The target was a bacterial thioesterase, with the sequence: MNYGGHLGNDAVLSLVHEARVRLFARHGWTELDVGGPGILMVDAAVVYRAEGAWGMTLRVDVAVADLGSRGCDLLYRLSDAASGKEIARAKTGIVFFDYAARRVVHVPDAFRSAFDVP

The starting nanobody, numbered sequentially along its chain, was: QVQLQESGGGLVQAGGSLRLSCAASGGTSSLYAMAWFRQAPGKAREFAAGISLREGTTDYEDSVKGRFTISRDNAKNTMYLQMNSLKPEDTAVYYCAAGPWISEGALPTESDYDYWGKGTQVTVSS

The predicted pose of the binder on its target:
Amino acid sequence: MNYGGHLGNDAVLSLVHEARVRLFARHGWTELDVGGPGILMVDAAVVYRAEGAWGMTLRVDVAVADLGSRGCDLLYRLSDAASGKEIARAKTGIVFFDYAARRVVHVPDAFRSAFDVP
Amino acid sequence: QVQLQESGGGLVQAGGSLRLSCAASGGTSSLYAMAWFRQAPGKAREFAAGISLREGTTDYEDSVKGRFTISRDNAKNTMYLQMNSLKPEDTAVYYCAAGPWISEGALPTESDYDYWGKGTQVTVSS
């Protein structure tokens, strides 16, 4: 199969990075400033469900999971935009980080208000 | 895991109203979006109305805009669909759907939701 039929880990991580940046931008944030602190990625995982087809347009959906005191998981679902077929899933673990003080901090109130469903 | 239970369906005359409820239980803190889909006899299940559980943003299929109102009671983990000015064309099984996914842009499709109720019948007679 050609490269367009097989997603590499680096391609998936680039796609999920773009999705994460767009999600943060919707709230007026960047990865360096989520209502003050930025984020620091602490792990990543990718699971492939199906092979991609050459020329396939992928849609990336994001979910916030396991929101704790200082971080959360971001979950990603990559699917074929045309058919809706799931191609891959990914996860990035993040913590909130004060880059000036160089320390892990609590989840900002703005982030919690946007994603923590009661 | 997440379980969804619809209620409020029934038989109503054209021009009448019904209010559907969907109670969510089991792991609901991960949910970001909920929606109502409907399936008329012999047709595909189609999006009717959706709501973002944090932002409160709502979306409606064109044929129900102005007649249907989706809402949520966050304290009760319950979503509602107020259906006014009902028409015979609204006859369908109505399904509650929910999931954790934060999606951009387009009107939702079935693949946007991980969890589904069993449906409640709405019949609108002439």

All structures and outcomes below were computed, so "better" and "worse" reflect predictions about the interface and not measured affinities.

The first mutant, Ser30→Arg + Arg54→His, was predicted to stabilize the complex greatly and became the current lead. In CDR1, Ser30 had made no steady contact, whereas arginine formed a salt bridge with target Asp116 and a hydrogen bond to the Val117 backbone. In CDR2, Arg54 had lain along target residues Ser113 to Val117, while the smaller histidine packed only against Phe115. Binder Tyr32 also engaged target Val64, Phe115 and Val117. The new CDR1 contacts probably outweighed the losses, although neither mutation was tested alone.

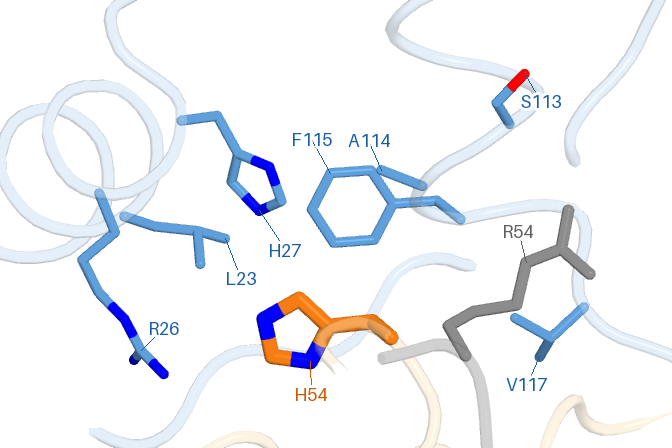
Arg54→His near target Arg26, His27 and Phe115, with the old side chain in gray, the new one in orange and target residues in blue. Here and below, any dashes link polar atoms that lie close in one sampled model; the description keeps to bonds found in a majority of the models.

Trp101→Asp + Glu104→Tyr, both in CDR3, was predicted to impair binding severely. Trp101 had covered the target's strands at Asp61 to Ala63 and Leu75 to Arg77, and Glu104 had paired with target Arg22. No reliable pose emerged. Replacing a broad aromatic ring with a small acid beside target Asp61 was a plausible cause.

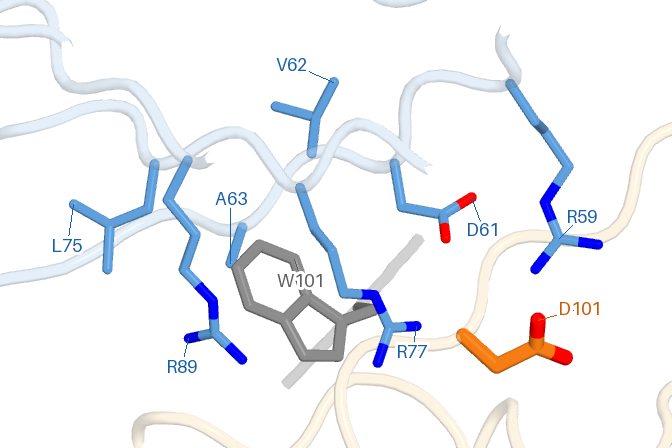
Trp101→Asp, laid onto the earlier pose, with target Asp61, Ala63, Leu75 and Arg77.

Arg30→Tyr + Tyr32→Ser was predicted to destabilize the complex. Tyr30 gave up the salt bridge to target Asp116 and instead hydrogen-bonded to the Leu67 backbone. Ser32 made no steady contact, apparently being too short to replace the tyrosine's packing and backbone hydrogen bonds at target Val64 and Phe115.

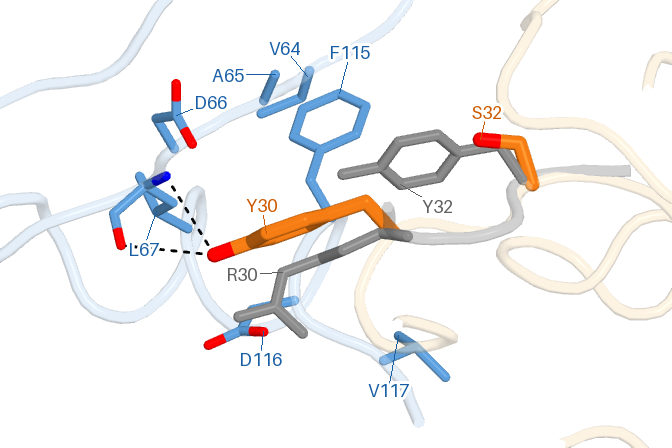
Arg30→Tyr + Tyr32→Ser with target Val64, Leu67, Phe115 and Asp116.

For Tyr32→Leu + Ile102→Leu, predicted binding was greatly impaired. Ile102 had packed against target Phe115 and made a main-chain hydrogen bond with Val62. The mutant could not be placed with confidence. Both positions remained hydrophobic, so the lost tyrosine hydroxyl or the altered side-chain shapes may have mattered.

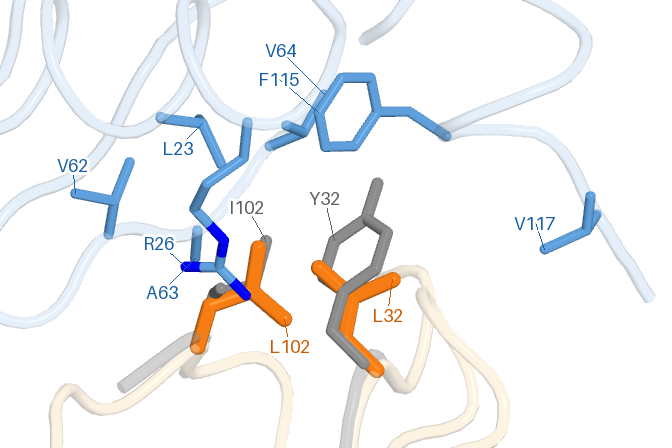
Tyr32→Leu + Ile102→Leu with target Val62, Val64 and Phe115.

Leu31→Glu + Ser103→Val was predicted to destabilize the complex strongly. Leu31 had only grazed target Val117, and Ser103 had hydrogen-bonded to target Asp61. Valine cannot make that side-chain bond, and the glutamate added charge near a hydrophobic residue, but without a dependable pose neither explanation could be checked.

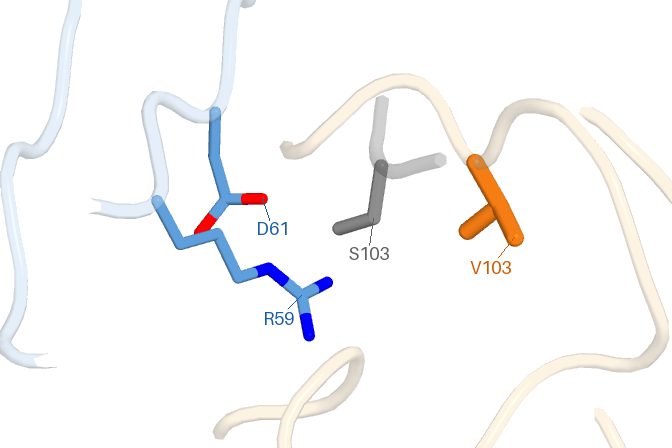
Ser103→Val with target Arg59 and Asp61.

With Glu55→Met + Asp114→Ser, the prediction was a severe impairment of binding. These binder acids had formed salt bridges with target Arg26 and Arg77, respectively. Neutralizing both left no credible pose, suggesting that at least one charge pair helped to hold the nanobody in place.

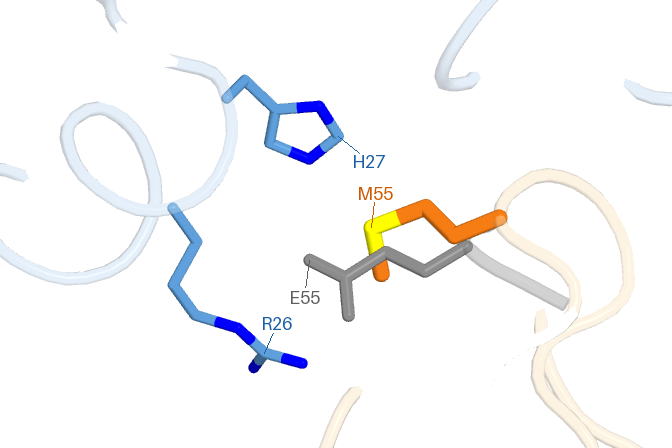
Glu55→Met with target Arg26 and His27.

Tyr32→Arg + Ile102→Leu was predicted to destabilize the complex markedly. Its placement was uncertain, and arginine seemed a poor match for the hydrophobic target residues Val64, Phe115 and Val117 that Tyr32 had covered. However, both mutants containing Leu102 had now lost their pose, so position 32 could not be singled out.

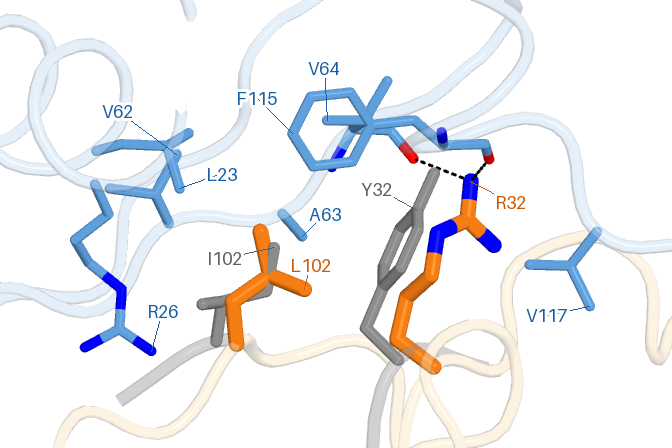
Tyr32→Arg + Ile102→Leu with target Val64, Phe115 and Val117.

Leu53→Ile + Ser103→Thr was predicted to impair binding substantially. Ile53 lost a marginal contact with target Val117, and Thr103 packed against target Asp61 without the serine's hydrogen bond. Binder His54 and Glu55 gained contacts, but Arg30 lost its hold on target Asp116 and Val117. These conservative mutations thus appeared to disturb the interface beyond their own positions.

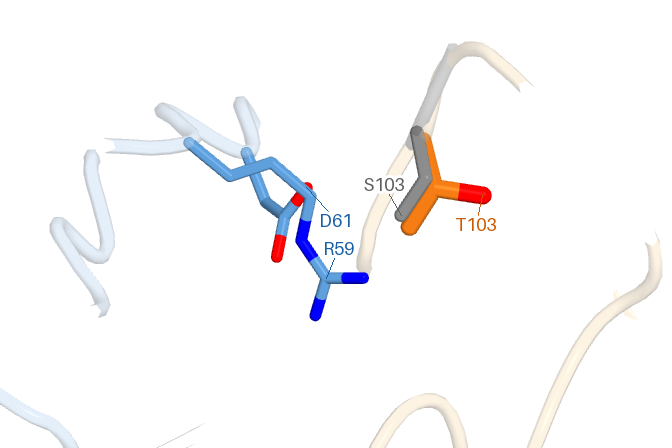
Ser103→Thr with target Arg59 and Asp61.

Glu55→Asp + Thr109→Arg was predicted to improve binding and became the current lead. The shorter acid kept the salt bridge to target Arg26. In CDR3, Thr109 had made no steady contact, and arginine just reached target Ala81, Ala82 and Gly84. A less flexible charge pair or the added reach may have helped, but the contacts did not clearly explain the gain.

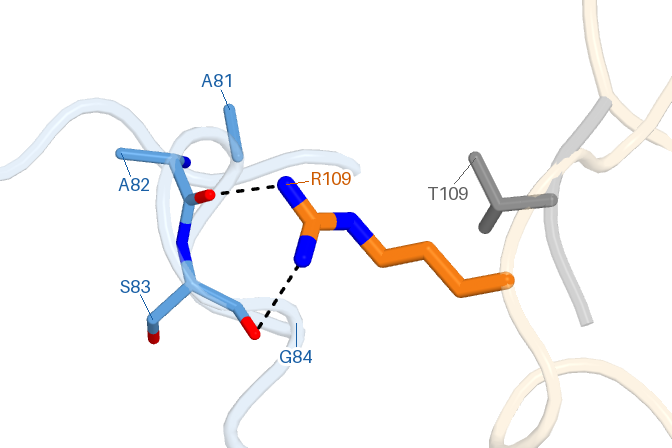
Thr109→Arg with target Ala81, Ala82, Ser83 and Gly84.

A large predicted destabilization followed Ile102→Glu + Arg109→Gly. Glu102 kept the main-chain bond to target Val62 but exchanged packing on Leu23 and Phe115 for a salt bridge with Arg26, while Gly109 made no steady contact. The pose shifted, and binder Tyr32 lost target Phe115. The new charge pair apparently could not replace the hydrophobic packing.

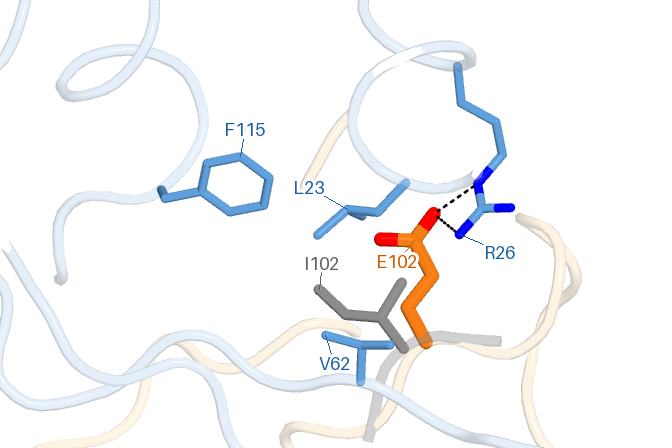
Ile102→Glu with target Leu23, Arg26, Val62 and Phe115.

Ile102→Val + Arg109→Glu was predicted to impair binding sharply. Valine, one carbon smaller, retained the bond to target Val62 but no longer packed against Leu23 or Phe115. Glu109 only brushed target Arg59, and binder Ser111 lost its backbone hydrogen bond to target Arg77. Poorer filling of the hydrophobic site probably contributed.

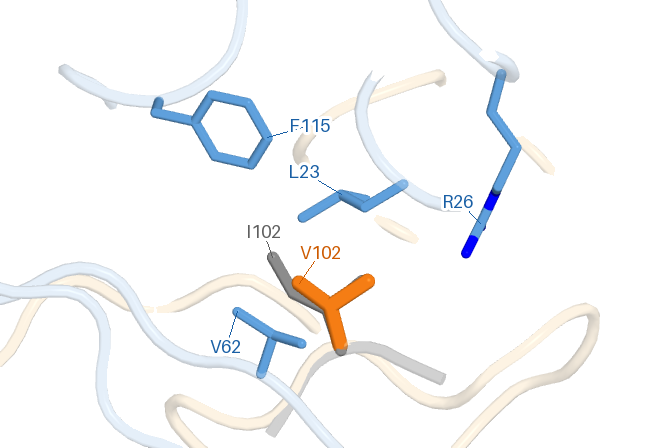
Ile102→Val with target Leu23, Val62 and Phe115.

The Asp55→Phe + Pro108→Asn mutant was predicted to form a far less stable complex. Phenylalanine removed the charge that had paired with target Arg26, and no trustworthy pose was obtained, as with the earlier mutant containing Met55. Pro108 had made no steady contact, although its rigidity may have supported CDR3.

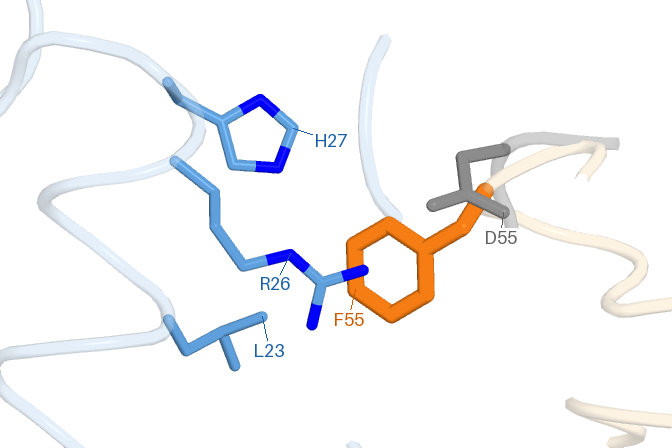
Asp55→Phe, laid onto the earlier pose, with target Leu23, Arg26 and His27.

Predicted binding was severely impaired by Ile102→His + Ser103→His. His102 kept target Leu23 and Val62 and hydrogen-bonded to Arg26, but lost Phe115. His103 packed against target Arg59 and Asp61 in place of the serine's hydrogen bonds to Arg26 and Asp61. Binder Tyr32 also lost its bond to the Phe115 backbone. The bulkier polar rings seemed to fit less well despite their new contacts.

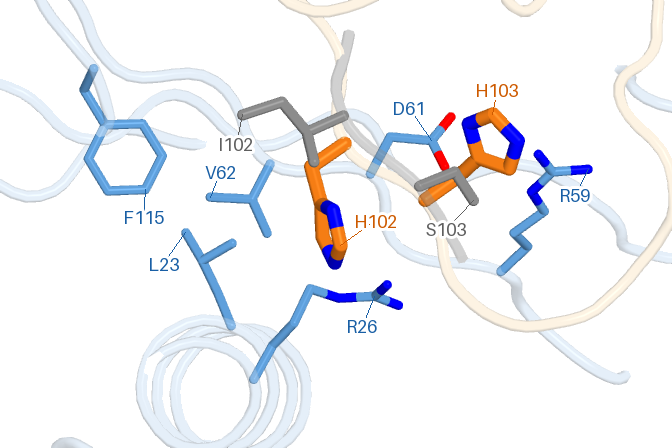
Ile102→His + Ser103→His with target Leu23, Arg26, Arg59, Asp61 and Phe115.

Ile102→Val + Asp112→Tyr was predicted to destabilize the complex greatly. This time valine packed against target Val62 and Phe115, but it again missed Leu23. Tyr112 rested on target Arg59 in place of a salt bridge, and binder Ser103 lost its bond to target Asp61. Removing the acid from beside Asp61 should have eased repulsion, but apparently did not offset these losses.

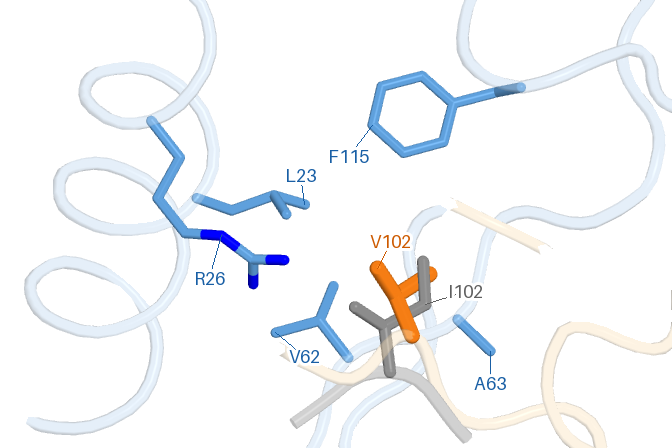
Ile102→Val with target Leu23, Val62, Ala63 and Phe115.

For Arg30→Leu + Tyr32→Phe, the prediction was a large impairment of binding. Leu30 packed along target Phe115 to Val117 but could not form the Asp116 salt bridge. Phe32, lacking the hydroxyl, still touched target Phe115 but lost the hydrogen bond to its backbone and the packing on Val64 and Val117. Hydrophobic contact alone therefore seemed insufficient for CDR1.

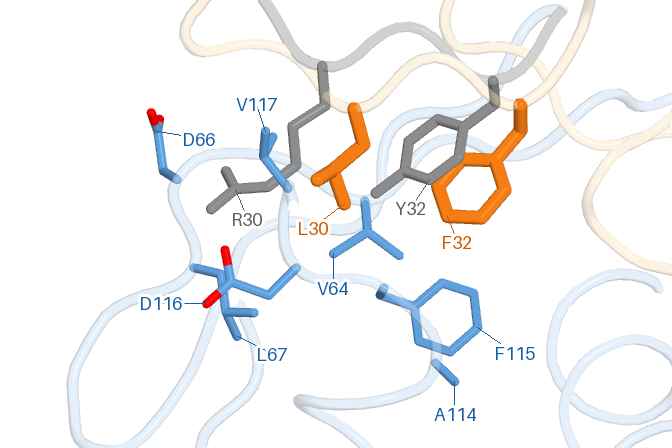
Arg30→Leu + Tyr32→Phe with target Val64, Phe115, Asp116 and Val117.

Glu104→Gly + Ala106→Gly was predicted to stabilize the complex and became the current lead. The salt bridge from Glu104 to target Arg22 disappeared, as did the bond from binder Ser103 to target Asp61. Instead, the backbones of binder Gly104 and Gly105 hydrogen-bonded to target Asp61 and Arg59, respectively, and Gly106 lightly touched Arg59 where alanine had made no steady contact. The added flexibility probably let CDR3 settle against the target strand.

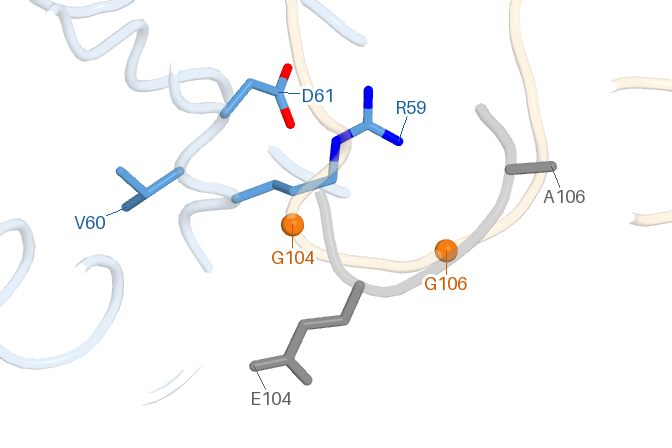
Glu104→Gly + Ala106→Gly with target Arg59, Val60 and Asp61, the old binder laid onto the new pose.

This mutant was the best overall, with a confidently modelled interface and far better predicted binding than the starting nanobody. It carried Ser30→Arg + Arg54→His + Glu55→Asp + Glu104→Gly + Ala106→Gly + Thr109→Arg, and its sequence was: QVQLQESGGGLVQAGGSLRLSCAASGGTSRLYAMAWFRQAPGKAREFAAGISLHDGTTDYEDSVKGRFTISRDNAKNTMYLQMNSLKPEDTAVYYCAAGPWISGGGLPRESDYDYWGKGTQVTVSS

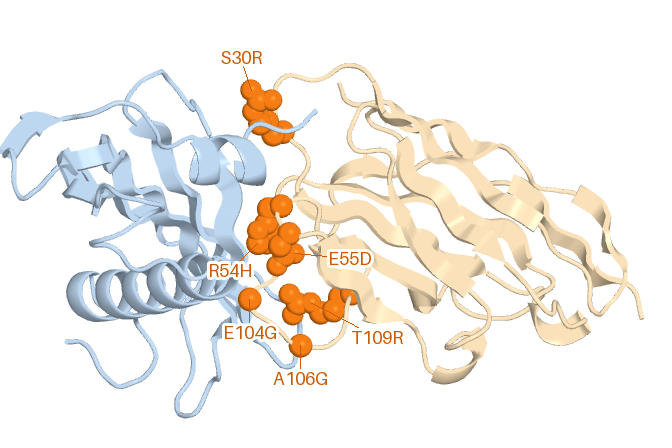
The final complex, with the target in pale blue, the binder in pale orange and side chains that differ from the start as orange spheres.

Because the mutations came in pairs, individual preferences remained inferences. The predictions favored a hydrophobic center in CDR3, with a large aromatic, Trp101, across the target's strands and Ile102 against target Leu23 and Phe115. No substitute at position 102 was seen to keep both contacts. In CDR1, they favored a positive Arg30 opposite target Asp116, and Tyr32 for its combination of packing and hydrogen bonding at target Phe115.

Around this center, the favored design placed a compact His54 against target His27 and Phe115, and acids at binder positions 55 and 112 opposite target Arg26 and Arg59. Small residues at 103 to 106 suited the strand bearing target Arg59 and Asp61, while Arg109 ultimately hydrogen-bonded to target Ser79 and the Asp80 backbone. The predictions argued against replacing Trp101, Ile102 or Tyr32, enlarging Ser103, or removing the charges at binder positions 30, 55 and 112.